The target is a DUF6817 domain-containing protein from Pseudomonadota: MNAAHAALLQKLDAHVTSHSRRALLDHLQGTHDLLVEWGNEPDICVAGLFHSIYGTYAFDKRSADMSMRDEIRDVIGAEAERLVDLFCVTDRRCFYEHLGESRFSLRDIVHDRDLDLDRNTLAALIEIEVANILDQIPHRSQKKAQRAAECYADAFTRSRDYISPAAAGAAERCFNAVLTEWGRFNGDRSI

The starting design is a 63-residue minibinder: MDEDIRKVLKSLWYVYQESGILDPEDFTEEQIEVLKKNKDEIKKEFVKIFKTSESIDELFKEL

Folding the sequences together gives this model.
């Protein structure tokens, strides 16, 4: 993480959560690191690093705080900030509803409207979401890791033509490990 | 809106956006008490934002 990104994240910490500041920063860094490992362009990796920073601002509908968005754009660049904004304001369950189509409609839950996105933008958002979900799994209880596999494994598999091969492979390995561990834990082989 | 309810809604929004999963383990004991006491208002506000009640209904069943 470069010094300008670290300074910005530290400055914005109070706007994202009322809980452990370090746990959030670790997750943001982990999400970024997965995207780098998978070979993504810098704008996508930086969008992963900042992916949840509009948290309480988006909830409070402070879309009128243009100085905050301008400051973030100045530090991370316009394309990375565009992806962060879209990731923060959209219902992420909509990412998978129109796979294979030439146009994609996402629900903007902050401004109560539908957004049309191109394929490349949707692909970037799904890649970031894969990194977001996979970074969380090692730090969750077995029960929550199982729920994540149930919610996301099929969706990520259906997204394989949109996301990097490395992301698709990582998701498959992660969820197969979760499901195998759950099966051994709850299996009864003695009867 | 009650400030305690607003703070819990912010936490719900954050948790739901980060993982799509609402689980009692994501919340403090104080937040759980606010959730239990204000189910109807919190569900109403959650549905205004997300246009669905499925995840919040499942959370309430686990409380």
């Amino acid at each position: 993480m470069n010094a300008a990104h670290a300074a910005l994240l530290q400055k914005l910490d109070a706007h994202v959560t009322s809980h452990s500041r370090r746990a959030l920063l670790d997750h943001l860094q982990g999400t970024h690191d997965l995207l780098v490992e998978w070979g993504n362009e810098p704008d996508i990796c930086v969008a992963g690093l900042f992916h949840s920073i509009y948290g309480t601002y988006a909830f409070d509908k402070r879309s009128a705080d243009m100085s905050m968005r301008d400051e973030i754009r100045d530090v991370i660049g316009a394309e990375a900030e565009r992806l962060v904004d879209l990731f923060c304001v959209t219902d992420r369950r909509c990412f998978y509803e129109h796979l294979g189509e030439s146009r994609f409609s996402l629900r903007d839950i902050v401004h109560d409207r539908d957004l049309d996105l191109d394929r490349n933008t949707l692909a970037a958002l799904i890649e970031i979401e894969v990194a977001n979900i996979l970074d969380q799994i090692p730090h969750r209880s077995q029960k929550k890791a199982q729920r994540a596999a149930e919610c996301y494994a099929d969706a990520f598999t259906r997204s394989r033509d949109y996301i990097s091969p490395a992301a698709a492979g990582a998701a498959e390995r992660c969820f197969n490990a979760v499901l195998t561990e759950w099966g051994r834990f709850n299996g009864d082989r003695s009867i | 809106m009650d400030e305690d309810i607003r703070k819990v809604l912010k936490s719900l929004w954050y948790v739901y956006q980060e993982s799509g999963i609402l689980d009692p383990e994501d919340f403090t004991e104080e937040q759980i008490e606010v959730l239990k006491k204000n189910k109807d208002e919190i569900k109403k506000e959650f549905v205004k934002i997300f246009k669905t009640s499925e995840s919040i209904d499942e959370l309430f069943k686990e409380l």

The binder meets the site mainly through its first helix and the following loop. The helix lies across target F59 and D60 and places binder E18 among target H27, H51, S52 and R92. The loop faces a basic stretch containing target K143, K144 and R147, while the second helix touches target I109. All structures and effects on binding described here come from computation, not experiment.

The first mutant is K10R/E62D. Binder K10, in the first helix, rests against target T56 and F59 and pairs with D60; binder E62, in the third, grazes target K143 and R147. Together the edits raise predicted affinity. R10 keeps the lysine's contacts and also packs against target D60, while D62 has no steady partner. The added packing may help, but neither edit is tested alone. This becomes the running best, from which new mutants are made.

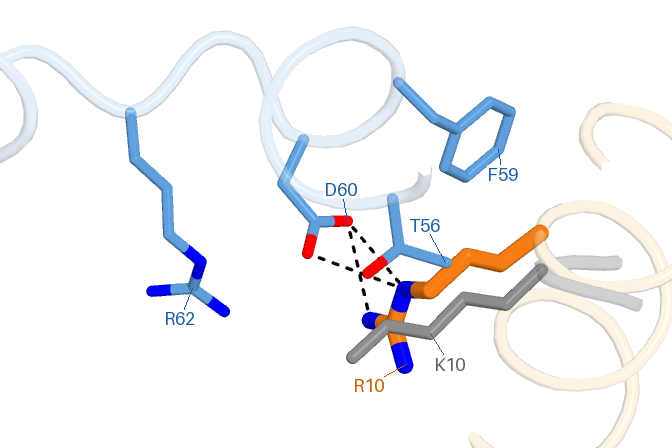
K10R beside target T56, F59 and D60, with the old side chain gray, the new one orange and target residues blue. Dashes in these pictures mark polar contacts in a single prediction; a bond that most other predictions lack is treated as absent in the text.

Y16A removes a first-helix ring that lies against target R93. With this edit, recognition of the target is expected to deteriorate sharply. Alanine makes no lasting contact, and neighboring binder Q17 loses hydrogen bonds to target T90 and R93, suggesting that a long side chain here supports the surrounding interface. Y16 stays.

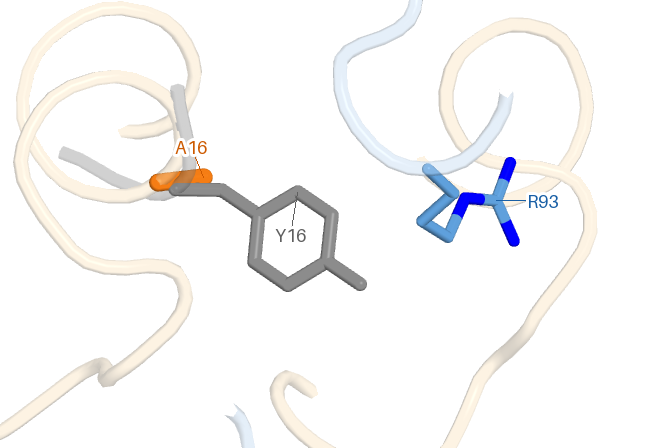
Y16A beside target R93.

W13A trims a first-helix tryptophan that touches target A58, F59, I109 and V110. According to the model, it likely diminishes binding greatly. Alanine only brushes F59, probably leaving a hydrophobic patch poorly covered. The running best is unchanged.

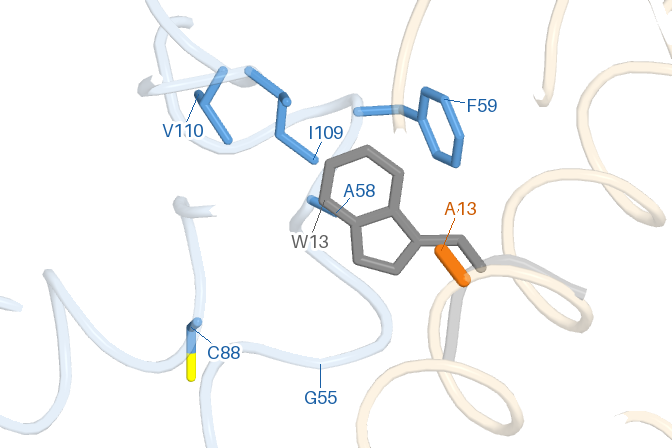
W13A with target A58, F59, I109 and V110.

D26N changes a loop aspartate that forms a salt bridge with target K144. What follows is a predicted impairment of binding. Asparagine finds no steady partner, and because it is similar in size but neutral, the lost charge is the likely cause. D26 is retained.

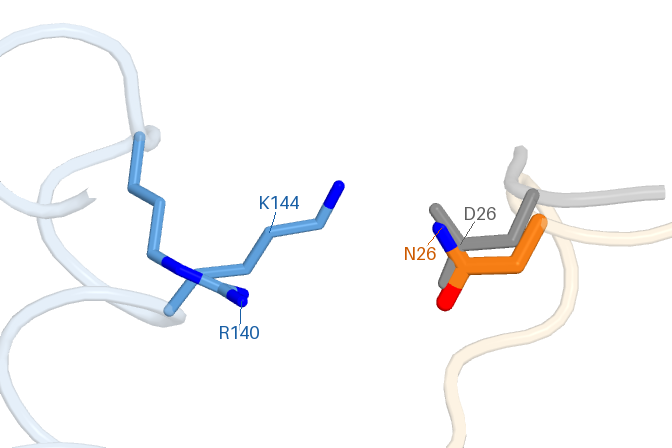
D26N near target R140 and K144.

W13A/Y16R replaces both the tryptophan on the target's F59 patch and the tyrosine against target R93. Modelled binding is enhanced, and the pair enters the running best. Binder A13 touches target Y57, while binder R16 forms a salt bridge with target D91 and lies along R93 despite their like charges. Binder G20 and D26 also gain bonds to target R93 and R140, respectively. Since W13A alone does much worse, Y16R accounts for the recovery, plausibly through its new salt bridge. Whether arginine would do as well with W13 still present is untested.

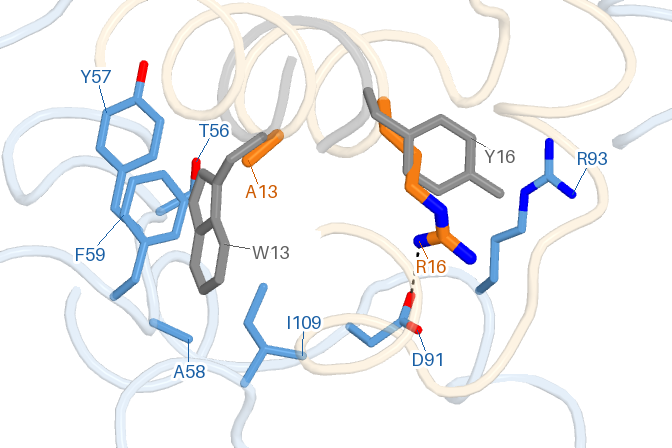
W13A/Y16R with target Y57, F59, D91 and R93.

L9R/Y14R alters the first helix, where L9 packs against target F59 and Y14 skims target L24, S52, T56 and Y57. The pair lowers predicted affinity substantially and is set aside. R9 has no stable contact, R14 just reaches target T56, and binder E18 loses its hydrogen bond to target H51. Adding charges that find no acidic partners may be costly, though the two effects cannot be separated.

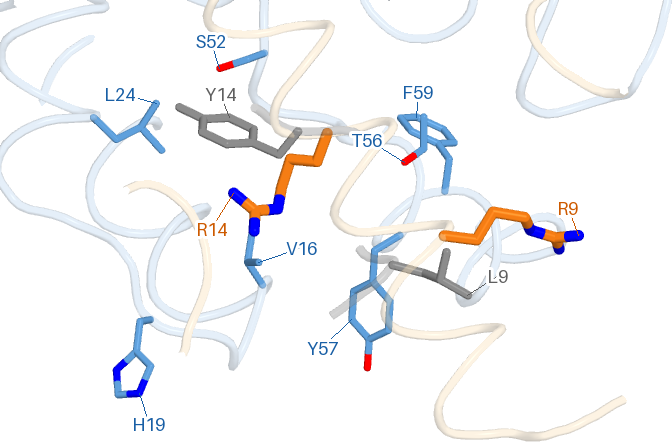
L9R/Y14R with target L24, T56, Y57 and F59.

D4E lengthens a first-helix residue that has no steady contact with the target. Should it be made, recognition is predicted to deteriorate markedly. E4 has no partner either, so the contacts do not explain this result. D4 stays.

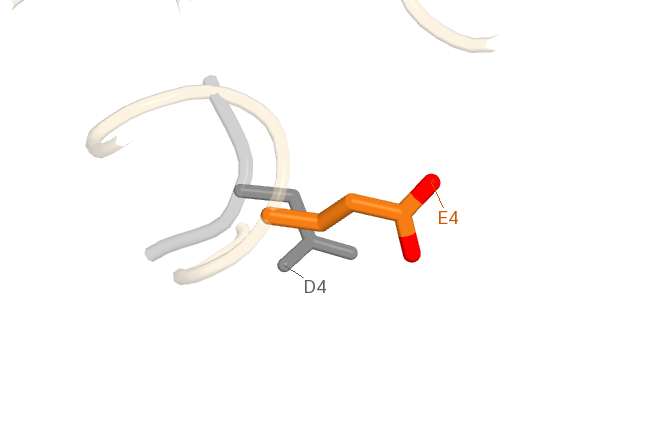
D4E, with no target residue close enough to draw.

E18S shortens the first-helix glutamate that hydrogen-bonds to target H27 and H51, pairs with R92, and bonds through its backbone to N132 and Q136. The model indicates greatly diminished binding. Of these contacts, serine keeps only the backbone bond to N132. It probably lacks both the reach and the charge this polar pocket needs, and the edit is dropped.

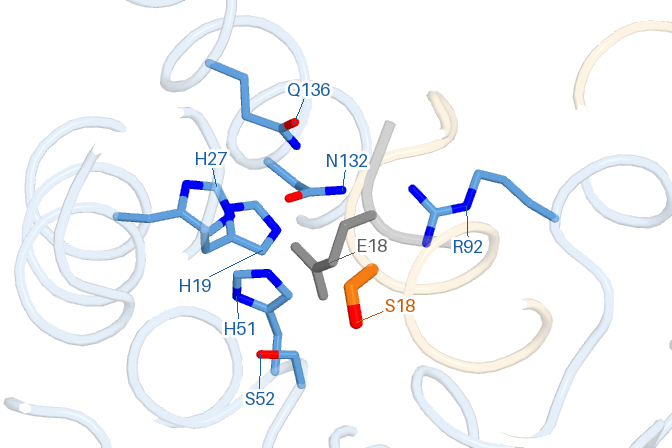
E18S among target H27, H51, R92, N132 and Q136.

E18W/I21A changes the same glutamate along with a loop isoleucine that lies against target R147, A148 and C151. The computed consequence is severely impaired binding. Tryptophan packs against target L24, H27 and Q136 but loses the glutamate's side-chain bonds, and A21 loses touch with the target. Bulk seems a poor substitute for those bonds, although the lost loop packing may also contribute. Neither edit is kept.

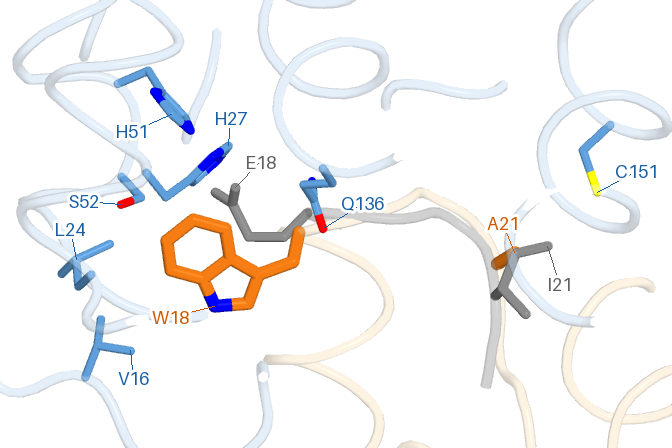
E18W/I21A with target L24, H27, H51, Q136 and C151.

S11I replaces a first-helix serine that lightly touches target Y57. In this mutant, predicted binding is enhanced. Isoleucine settles against target T17, probably because its larger, nonpolar side chain reaches a surface that serine cannot. The edit joins the running best.

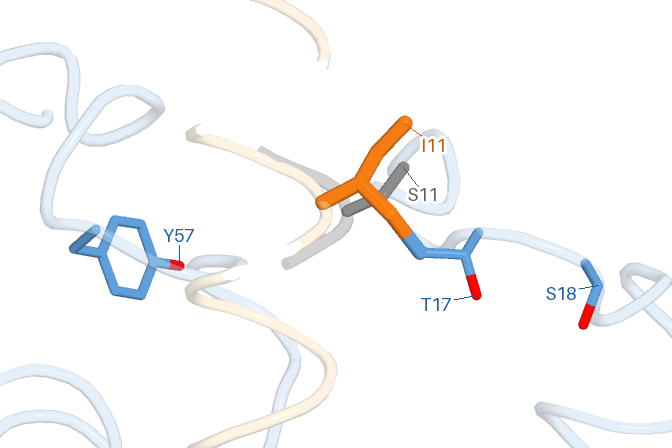
S11I near target T17, S18 and Y57.

D23A removes a loop aspartate that packs against target K144 and forms a salt bridge with R147. It raises predicted affinity and is carried forward. Alanine scarcely touches K144, but binder I21 gains packing against target K144 and C151. The loop may sit better without the aspartate, and a salt bridge can be worth less than the nonpolar contact gained nearby.

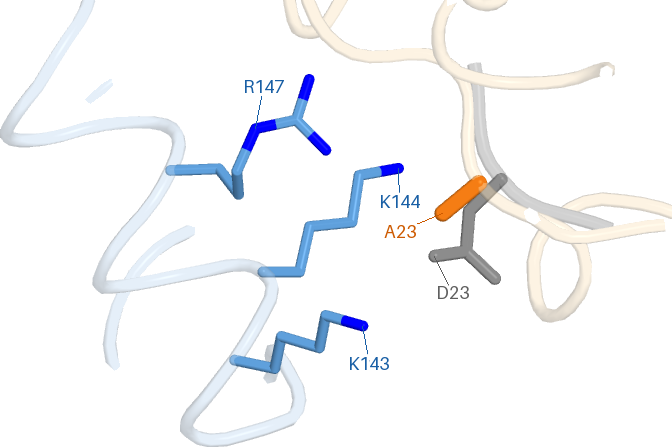
D23A beside target K143, K144 and R147.

In Y14W/E25D, the original helix tyrosine rests on target T17, and the loop glutamate hydrogen-bonds to target S141 and lies against K144. With both edits, recognition is expected to deteriorate greatly. W14 packs against target S52 and G55 instead, while D25 trades its contacts for a salt bridge with target K144. The new interactions apparently fail to repay the loss of the old ones, though either edit could be responsible. Both are discarded.

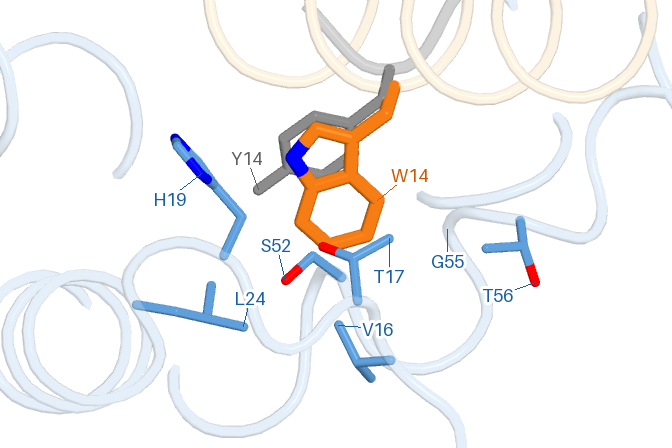
Y14W with target T17, S52 and G55.

L9I/R10V edits first-helix neighbors: L9 now only grazes target F59, and R10 pairs with target D60. From what the model says, binding is likely about the same. I9 makes no steady contact, V10 packs against target F59 and D60, and binder R6 takes up a salt bridge with D60, which may offset the one lost. The running best stands.

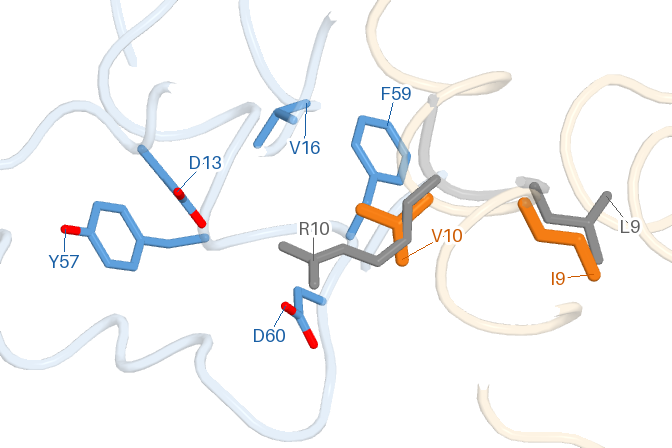
L9I/R10V near target Y57, F59 and D60.

S19D/E58D changes two lightly engaged residues. S19, ending the first helix, skims target I133, Q136, R140, K144 and Y152, while E58, in the third, skims target R147. What follows is a large impairment in modelled binding, so neither edit is kept. D19 packs against target Q136 and forms salt bridges with R140 and K144, and D58 has no steady partner. Meanwhile, binder Y14 and I49 lose their packing on target T17 and I109, respectively. Those losses, or the cost of stripping water from D19, may outweigh the new bridges.

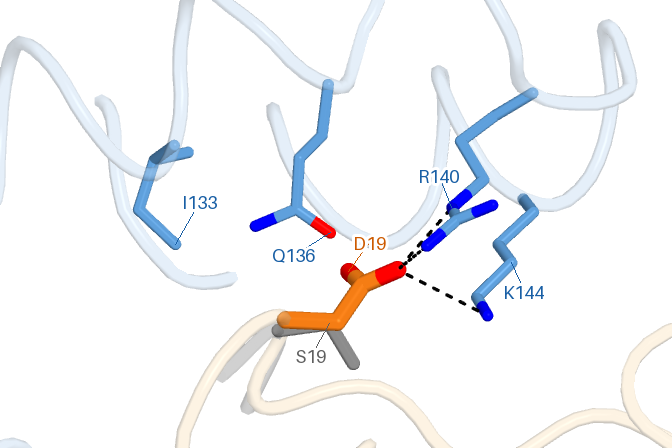
S19D among target I133, Q136, R140 and K144.

D26R reverses the charge of the loop residue that pairs with target R140 and K144 and bonds through its backbone to target S18. Predicted binding is greatly diminished. The mutant cannot be placed reliably on the target, so its contacts are unknown, but repulsion from the basic residues would fit the milder setback with neutral D26N. The aspartate remains.

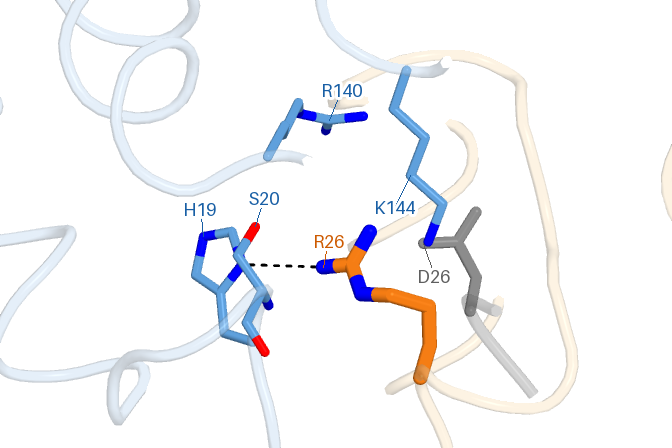
D26R near target R140 and K144.

Y14M/E54Q replaces the tyrosine against target T17 and a third-helix glutamate paired with target R93. The edits lower predicted affinity steeply and are not adopted. M14 merely brushes target T56, and Q54 keeps only a glancing contact with target R93. Lost ring packing, the lost salt bridge or both could be the cause.

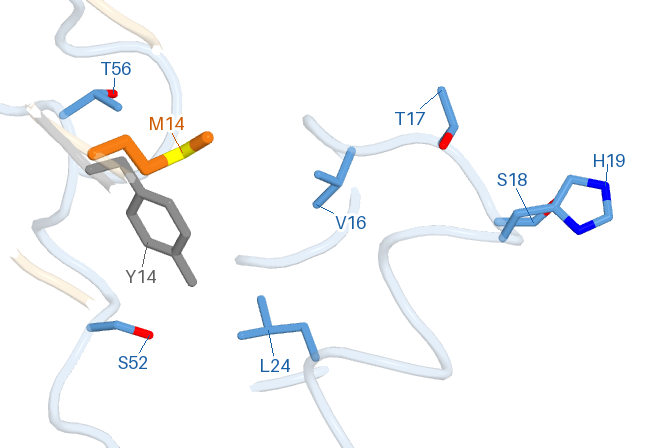
Y14M with target V16, T17 and T56.

Y14N/Q17W alters that tyrosine on target T17 together with first-helix Q17, which hydrogen-bonds to the backbone of target T90 and, through its own backbone, to target R92. Should these edits be made, recognition is predicted to deteriorate severely. The modelled arrangement is too uncertain to supply new contacts. Asparagine may offer too little packing, or tryptophan may crowd a polar site. The running best is kept.

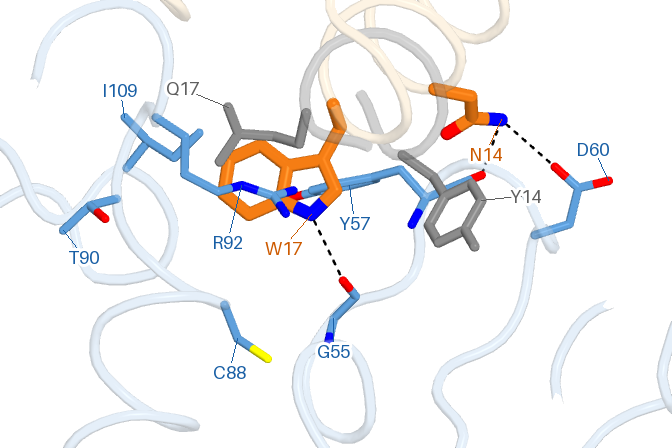
Y14N/Q17W with target C88, T90, R92 and I109.

The best design overall carries K10R/S11I/W13A/Y16R/D23A/E62D. Its interface is modelled with confidence, and it is predicted to bind far better than the starting design.

Its sequence is: MDEDIRKVLRILAYVRQESGILAPEDFTEEQIEVLKKNKDEIKKEFVKIFKTSESIDELFKDL

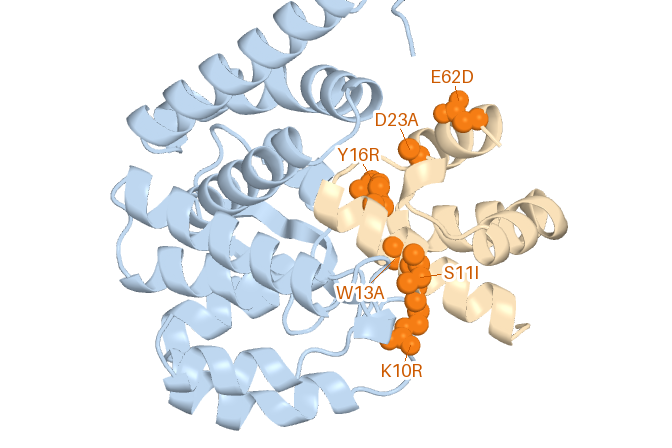
The final complex, with the target pale blue, the binder pale orange and side chains that differ from the start as orange spheres.

Against this target, the predictions favor a first helix with a polar core: glutamate at binder position 18 for target H27, H51 and R92, glutamine at 17 for the target T90 backbone, and arginine at 16 for target D91. Position 13 can be small alongside that arginine, but favors tryptophan over alanine when 16 is tyrosine. In the loop, they favor aspartate at 26, facing target R140 and K144, and alanine at 23. Nonpolar contact comes from isoleucine at 11 and tyrosine at 14 against target T17, isoleucine at 21 against target A148 and C151, and binder I49 and F50 against target I109. Binder E54 adds a salt bridge to target R93. The evidence for positions 14, 17, 21 and 54 comes only from paired edits, and positions 49 and 50 are never varied.

The predictions disfavor replacing binder E18, neutralizing or reversing D26, cutting position 16 to alanine and, for no evident reason, lengthening D4. Nor do they reward salt bridges indiscriminately: a new charge pair must be weighed against the packing and hydrogen bonds lost around it.